Student: The binder covers a patch of Massilia glutaredoxin where aromatic and other nonpolar side chains lie among acidic ones, across helices and loops.

The target is: MRPVPAAPPASFTLYARGYCHLCDDMLAALQALETPSQPFAITVVDVDADPALGARFDELVPVLYGALDQPELCHYFLDRVAVLAYLEGQARNPVGRPEIR

The starting minibinder is: DAAKRFRERIGRAAIALVAAELRRQGRGMPIRSGRDAARAFALVSPETFARLVAAGGFSDAEAREMLIQYRQNVRQWRIRAERTGLRRRRQ

Computed backbone of the complex, before any changes:
Amino acid sequence: MRPVPAAPPASFTLYARGYCHLCDDMLAALQALETPSQPFAITVVDVDADPALGARFDELVPVLYGALDQPELCHYFLDRVAVLAYLEGQARNPVGRPEIR
Amino acid sequence: DAAKRFRERIGRAAIALVAAELRRQGRGMPIRSGRDAARAFALVSPETFARLVAAGGFSDAEAREMLIQYRQNVRQWRIRAERTGLRRRRQ
């Protein structure tokens, strides 16, 4: 019997770089949405640390993902509607847990 | 890691170039954030920035990185300015 994981928080991935004021603003706006009743994790990925990421994201940062196998939630500026819709979907069907209905 | 430190060093040098140029023009401004830096870059024309880089004694790799960061900063300032204009047109 495999262990049941602790309820994982919803997860975001933010592609960003240094000297990027839009990146700083998006991270701050996303952090401001966190509540004690719905915490979430934010992984900030430096696109300049990997040439493939640099080539892919070039001038596009910041780019925010929820599930990495889904389209981006938004870029440049936080899209509250997209972020909140993602969080709502995660509460019903957390990443890595299939829902059969 | 070494590449990240290079980009950070070049970023500081590029900011210093534009800050000094703005002071020379009598348009000095405090740069306390990435937002301030983007604004400062946008106030220096691409022709002027290229001359500052050429005069600065930078290697080819350093000069190339400075120009990349200049374009990024100016682009991001323009994106922000467009957002502000779009919000004002919404009523």

How do they meet?

Tutor: The structures and binding outcomes here are all computed predictions, with nothing measured. On binder helix 1, R7 rests against target D48, while E8 and I15 meet target Y19. On helix 2, R35 touches target H21. Helix 4 lays Q72, R75, Q76, I79, R80 and R83 across a target surface that includes R17, H21, L22, E59 and F77.

Student: Is the binder change R80→Y likely to be harmful to binding?

Tutor: No, it is predicted to be beneficial. The arginine on helix 4 hydrogen-bonds to target H21 and forms a salt bridge with target D25. Tyrosine instead lies against target H21 and L22. Binder Q76 gains contact with H21, though hydrogen bonds from binder Q72 and Q76 to target R17, Y19 and V61 disappear. Aromatic packing seems to outweigh these losses. This variant becomes the incumbent, the best design so far, on which each new trial builds.

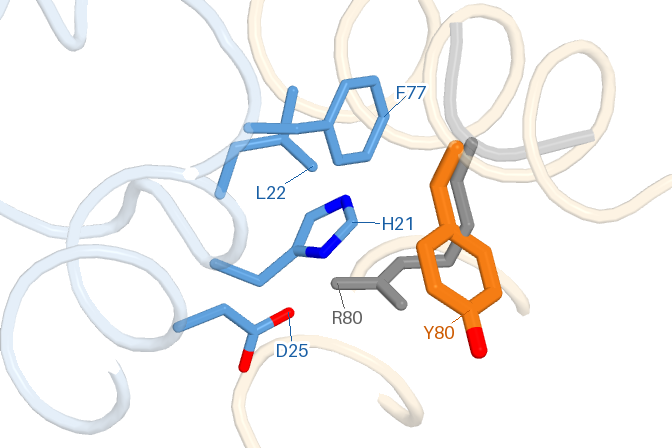
R80→Y is shown with the old side chain in gray, the new one in orange, and target H21, L22, D25 and F77 in blue. Each close-up shows one of several predicted models, with close polar atoms joined by dashes; a bond that most other predictions lack is treated as absent in the text.

Student: Does the Q72→H variant still hold onto the target as well as before?

Tutor: Yes, and far better in the prediction. The glutamine on helix 4 only grazes target R17, whereas histidine settles against target R17, Y19 and C20. Binder Q76 also recovers its hydrogen bond to the backbone of target V61. The flat ring probably fits this loop better than a flexible amide does. H72 joins Y80 in the incumbent.

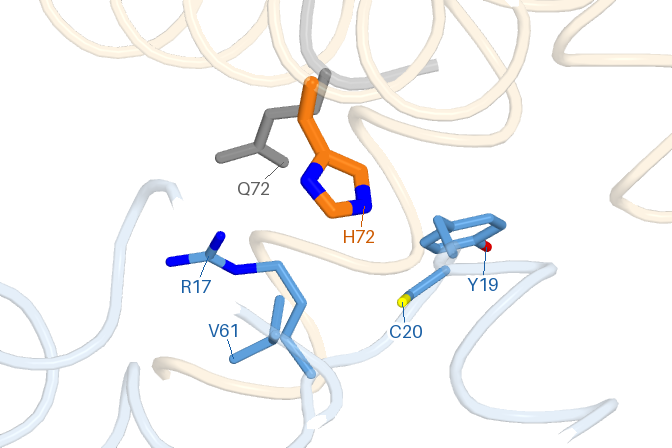
Q72→H is shown beside target R17, Y19, C20 and V61.

Student: If R7→N were adopted, would it be worth keeping for binding purposes?

Tutor: No, predicted binding declines sharply with it. From helix 1, R7 makes a salt bridge with target D46 and leans on target D48. Asparagine keeps no lasting contact, presumably because it is short and uncharged. Binder A38 and Q76 also lose interactions with target H21.

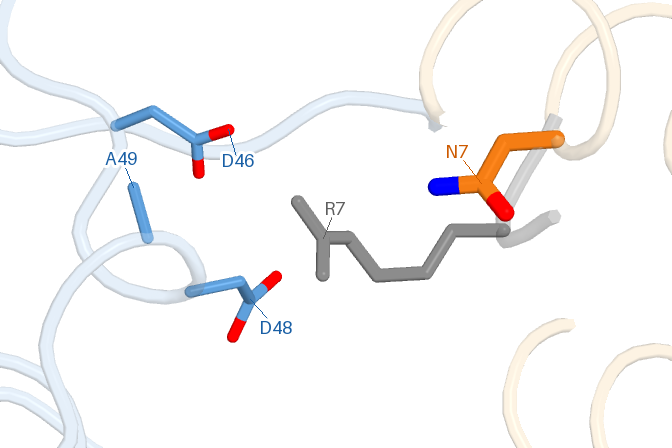
R7→N is shown near target D46, D48 and A49.

Student: H72→E: keep or toss, binding-wise?

Tutor: Toss; modelled binding worsens. Glutamate still touches target Y19 but gives up R17 and C20, despite a charge that might seem suited to the arginine. Binder N73 and Q76 gain hydrogen bonds to target H21, while binder R35 and A38 come away from it and R35 loses a salt bridge to target D25. The ring's fit appears more useful here than a negative charge.

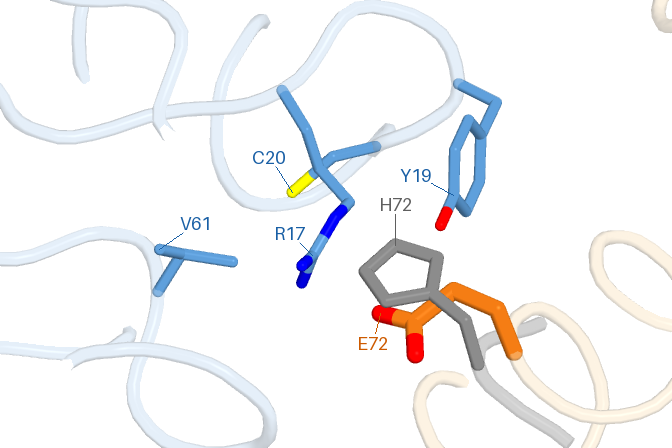
H72→E is shown with target R17, Y19, C20 and V61.

Student: Does R7→W strengthen or weaken the complex with the target?

Tutor: It is predicted to weaken it greatly. Tryptophan lies against target G18 and Y19 instead of reaching D46 and D48. A large aromatic surface apparently cannot make up for the lost charge pairing.

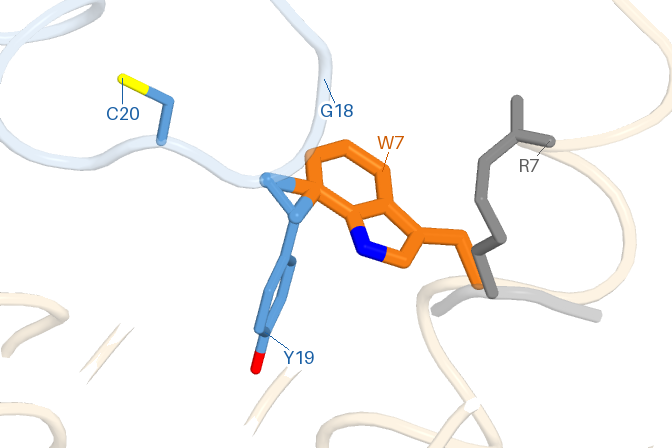
R7→W is shown by target G18, Y19 and C20, with the old binder laid onto the new pose.

Student: Is Q76→F likely to harm binding?

Tutor: Yes, it is expected to be very harmful. Binder Q76, on helix 4, nestles against target H21 and L22. It hydrogen-bonds to the backbone of target L22 and V61 and makes a backbone hydrogen bond with H21. With phenylalanine, the binder cannot be placed reliably, so its contacts are unknown. The ring may be too bulky for this spot.

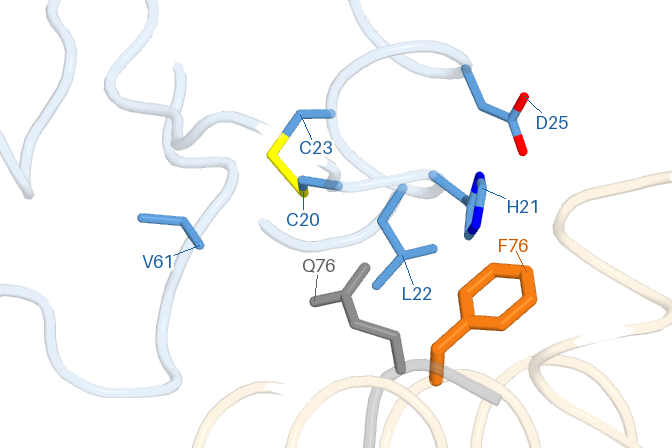
Q76→F is shown among target C20, H21, L22, C23, D25 and V61.

Student: Does the Q76→I variant hold on as well as the incumbent?

Tutor: No, it is predicted to hold on less well. Isoleucine touches target C20, H21 and L22, but the glutamine's hydrogen bonds are gone, and binder Y80 loses contact with H21. A side chain that branches so near the backbone may sit awkwardly here.

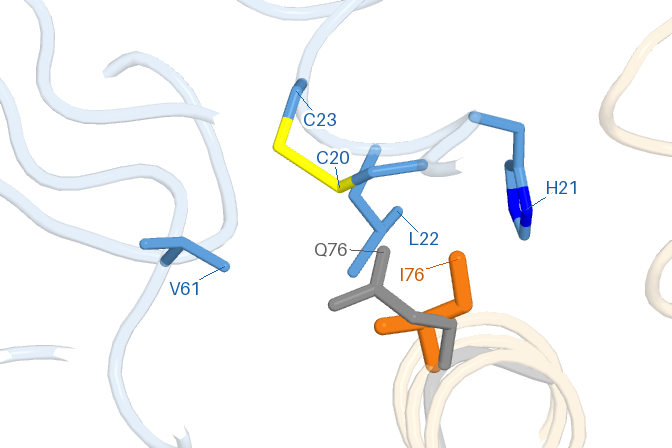
Q76→I is shown with target C20, H21, L22, C23 and V61.

Student: Would R7→H be worth keeping for binding?

Tutor: No, computed binding falls steeply. Histidine preserves the contact with target D48 but not the salt bridge to D46. It is shorter than arginine and mostly uncharged at neutral pH, which suggests that merely touching this acidic patch is not enough.

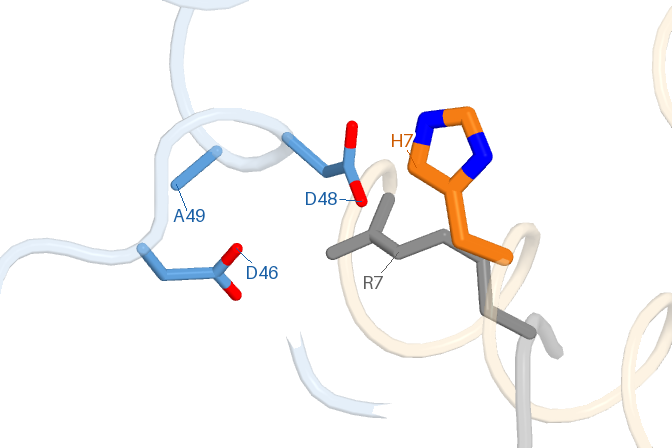
R7→H is shown beside target D46, D48 and A49.

Student: E8→W: keep or toss?

Tutor: Toss; predicted binding is much worse. In the incumbent, this helix 1 glutamate has no stable contact with the target. Tryptophan adds packing and a backbone hydrogen bond with target Y19, so the contacts do not explain the decline.

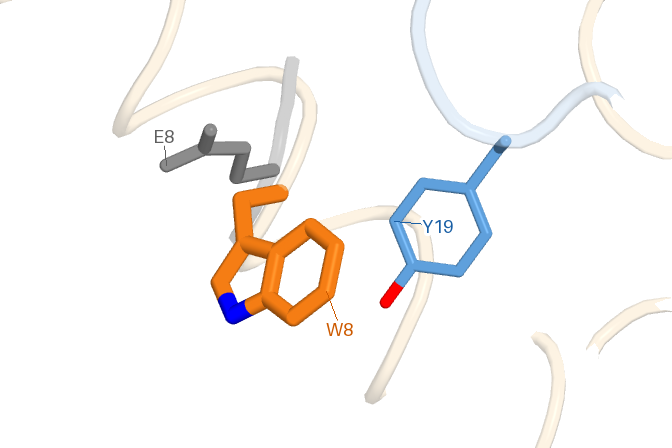
E8→W is shown next to target Y19.

Student: Does A38→L strengthen or weaken the complex?

Tutor: It weakens the modelled complex considerably. The alanine on helix 2 sits against target H21, and leucine reaches L22 as well. However, binder R35 loses its salt bridge to target D25, binder H72 leaves target R17, and binder Q76 loses its backbone hydrogen bond with target H21. The extra bulk may push these neighbours out of position.

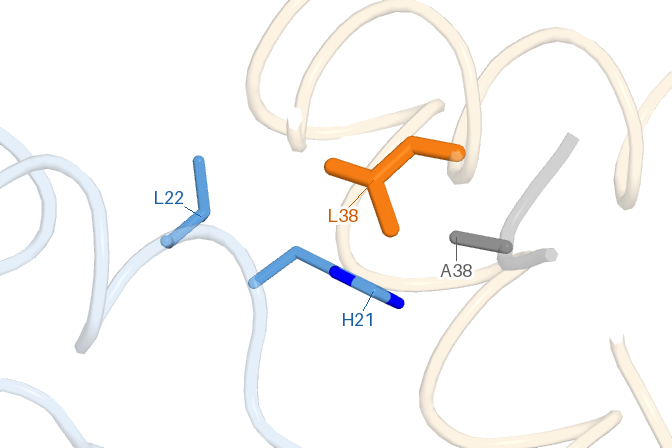
A38→L is shown with target H21 and L22.

Student: Is A38→E likely to be harmful to binding?

Tutor: Yes, the predicted harm is large. Glutamate keeps the contact with target H21 and adds a hydrogen bond to its backbone. Yet binder H72 parts from target C20, and binder Q76 loses its packing and backbone bond with H21. Since both a greasy and a charged replacement fare badly, small size is probably what matters.

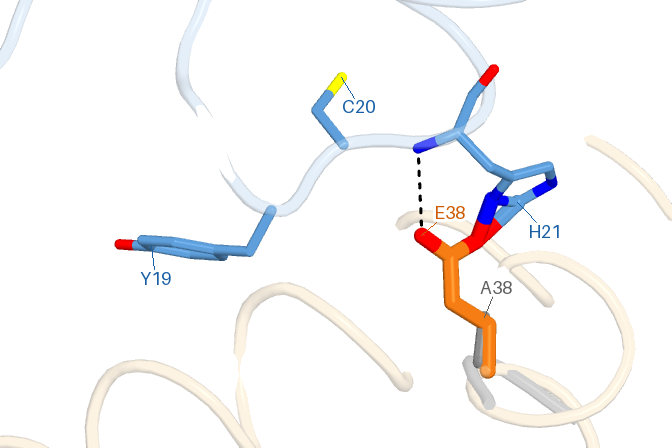
A38→E is shown by target Y19, C20 and H21.

Student: Does the R71→A variant still hold onto the target as well?

Tutor: No, its computed hold is weaker. Neither arginine nor alanine makes a persistent target contact from this helix 4 position, so the contacts leave the result unexplained.

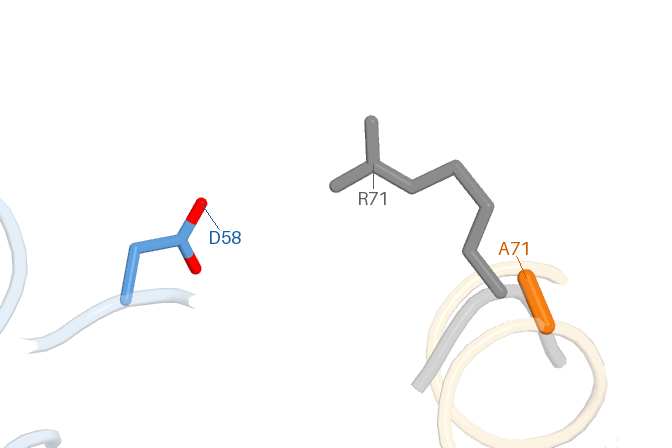
R71→A is shown with target D58.

Student: If Q76→M were adopted, would it be worth keeping?

Tutor: Not especially; predicted binding barely changes. Methionine rests against target C20 and L22 and retains the backbone hydrogen bond with H21, while losing those to target L22 and V61. Unlike isoleucine and phenylalanine, it resembles glutamine in being slender and flexible, so shape may count for more than polarity. The incumbent keeps Q76.

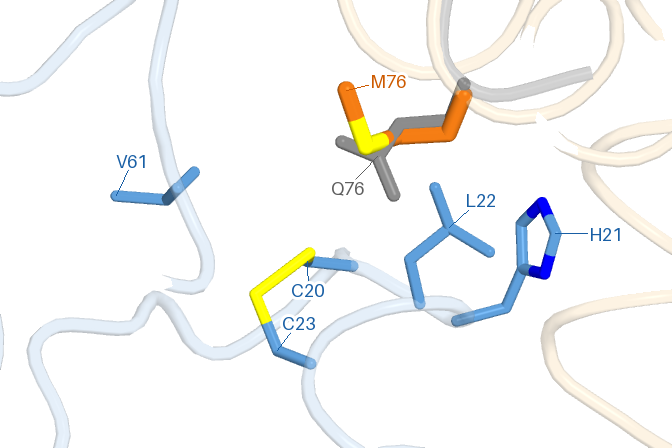
Q76→M is shown among target C20, H21, L22, C23 and V61.

Student: R7→I: keep or toss, binding-wise?

Tutor: Toss; binding is expected to worsen greatly. Isoleucine touches target Y19 in place of D46 and D48. A short hydrocarbon has little to offer those carboxylates, and its new contact does not seem to compensate.

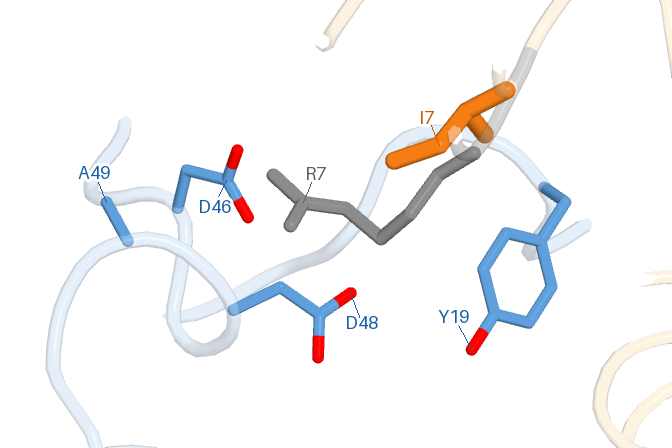
R7→I is shown near target Y19, D46, D48 and A49.

Student: Does R7→D strengthen or weaken the complex?

Tutor: It weakens it severely in the prediction. Aspartate loses target D46 and D48 and only brushes Y19, although binder F6 now meets target R17. Like charges may repel, but the uncharged replacements also do badly, so the likelier shared cause is losing arginine's long, positive side chain.

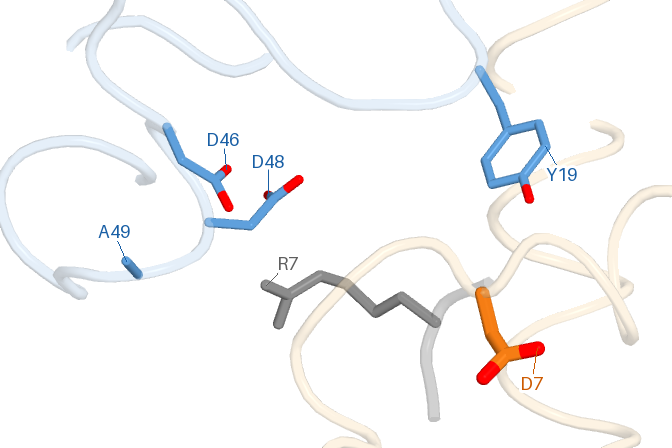
R7→D is shown with target Y19, D46, D48 and A49.

Student: Is R83→P likely to harm binding?

Tutor: Yes, it is predicted to do substantial harm. The arginine on helix 4 lies against target F77, while proline makes no dependable contact. Proline also lacks the backbone NH used in helical hydrogen bonding, so it may distort the helix.

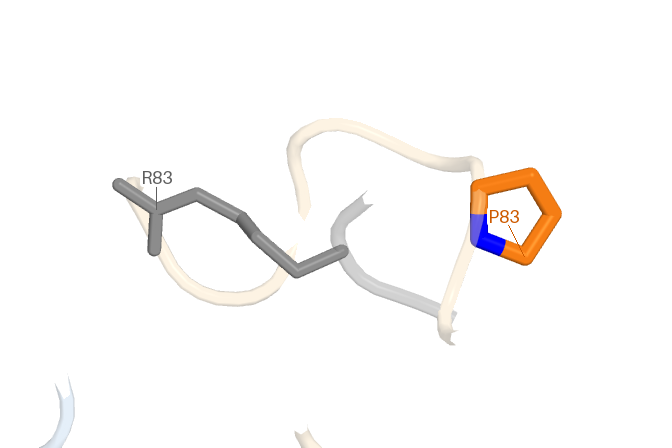
R83→P is shown with the old binder laid onto the new pose and no target residue close enough to draw.

Student: Does the G34→N variant hold on as well as before?

Tutor: Yes, and it is predicted to hold even better. The glycine on helix 2 scarcely reaches target H21. Asparagine fits against target Y19 and H21 and hydrogen-bonds to D24. Binder R7 gains a hydrogen bond to the backbone of target D48, though binder Q76 loses its packing against target H21. The small amide plausibly fills unused space while giving the acid a partner. N34 joins H72 and Y80 in the incumbent.

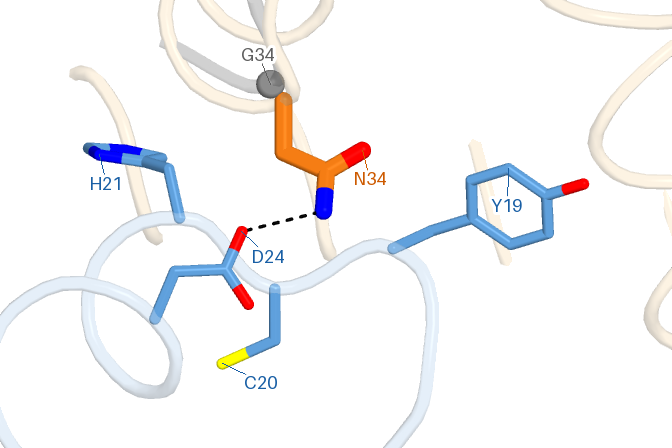
G34→N is shown beside target Y19, C20, H21 and D24.

Student: Would R83→I be worth keeping for binding purposes?

Tutor: No, modelled binding drops a long way. Isoleucine touches target F77, as arginine does, but binder H72 loses a hydrogen bond to the backbone of target Y19. The local contacts do not account for so large a drop. Arginine favors a helix more than isoleucine or proline does, which may contribute.

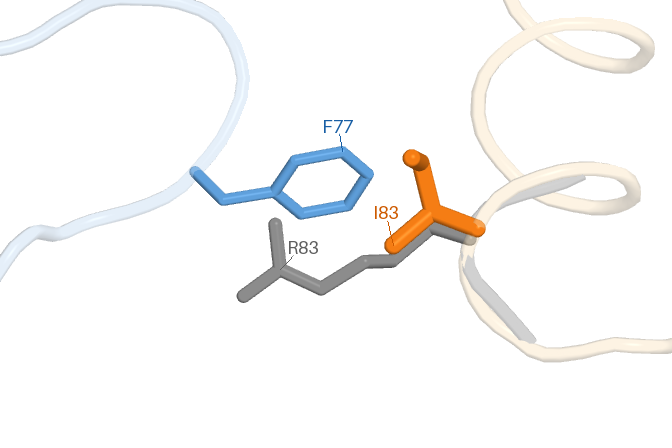
R83→I is shown next to target F77.

Student: N34→F: keep or toss?

Tutor: Toss; predicted binding is far worse. Phenylalanine lies against target H21 and D24, but its ring cannot replace the hydrogen bond to D24. Target Y19 loses its contacts with binder positions 8, 15 and 34, while gaining packing from binder Q69 and H72. Binder R7 also loses its bond to the backbone of target D48. The bulky ring seems to shift the surrounding interface.

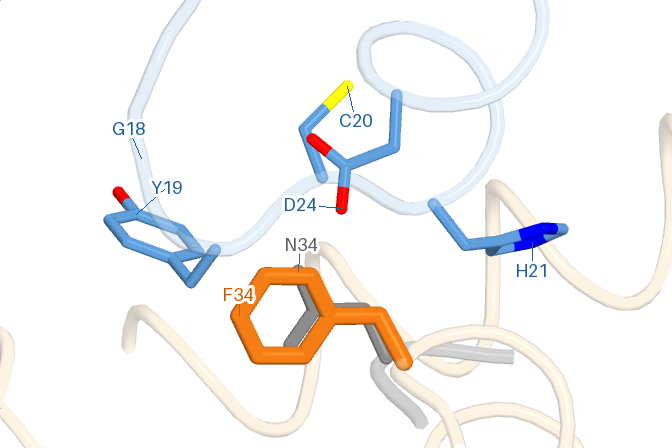
N34→F is shown with target G18, Y19, C20, H21 and D24.

Student: Which design ranks highest overall?

Tutor: The incumbent carrying G34→N/Q72→H/R80→Y, which is predicted to bind far better than the start and has a confidently modelled interface.

Its sequence is: DAAKRFRERIGRAAIALVAAELRRQGRGMPIRSNRDAARAFALVSPETFARLVAAGGFSDAEAREMLIQYRHNVRQWRIYAERTGLRRRRQ

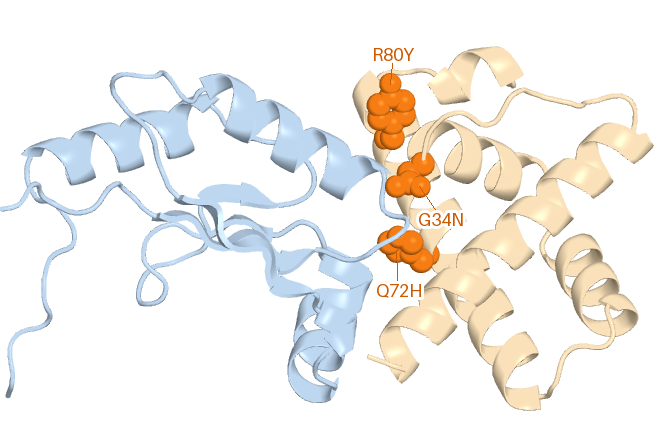
The whole complex is shown with the target in pale blue, the binder in pale orange, and the side chains of G34→N/Q72→H/R80→Y as orange spheres.

Student: What does this target want from a binder?

Tutor: The predictions favor a close fit around the target stretch from R17 to D25. On binder helix 4, that means histidine at 72 against the target's R17, Y19 and C20, and tyrosine at 80 over its H21 and L22. Between them, position 76 suits a slender, flexible glutamine or methionine. On helix 2, they favor a small hydrogen-bonding asparagine at 34 for target D24, and a compact alanine at 38. On helix 1, arginine at 7 pairs with target D46, and every replacement tried ranks far lower.

They also favor retaining binder R83 beside target F77, and binder R71 despite its lack of steady contact. Binder I15, R35, R75 and I79 supply further packing or salt bridges, though no trial tests them.

The changes to avoid, by these predictions, are large rings at binder positions 8, 34 and 76, isoleucine at 76, added bulk at 38, glutamate at 72, and proline or isoleucine at 83. A new local contact is a poor guide by itself, because it can come at the expense of contacts elsewhere.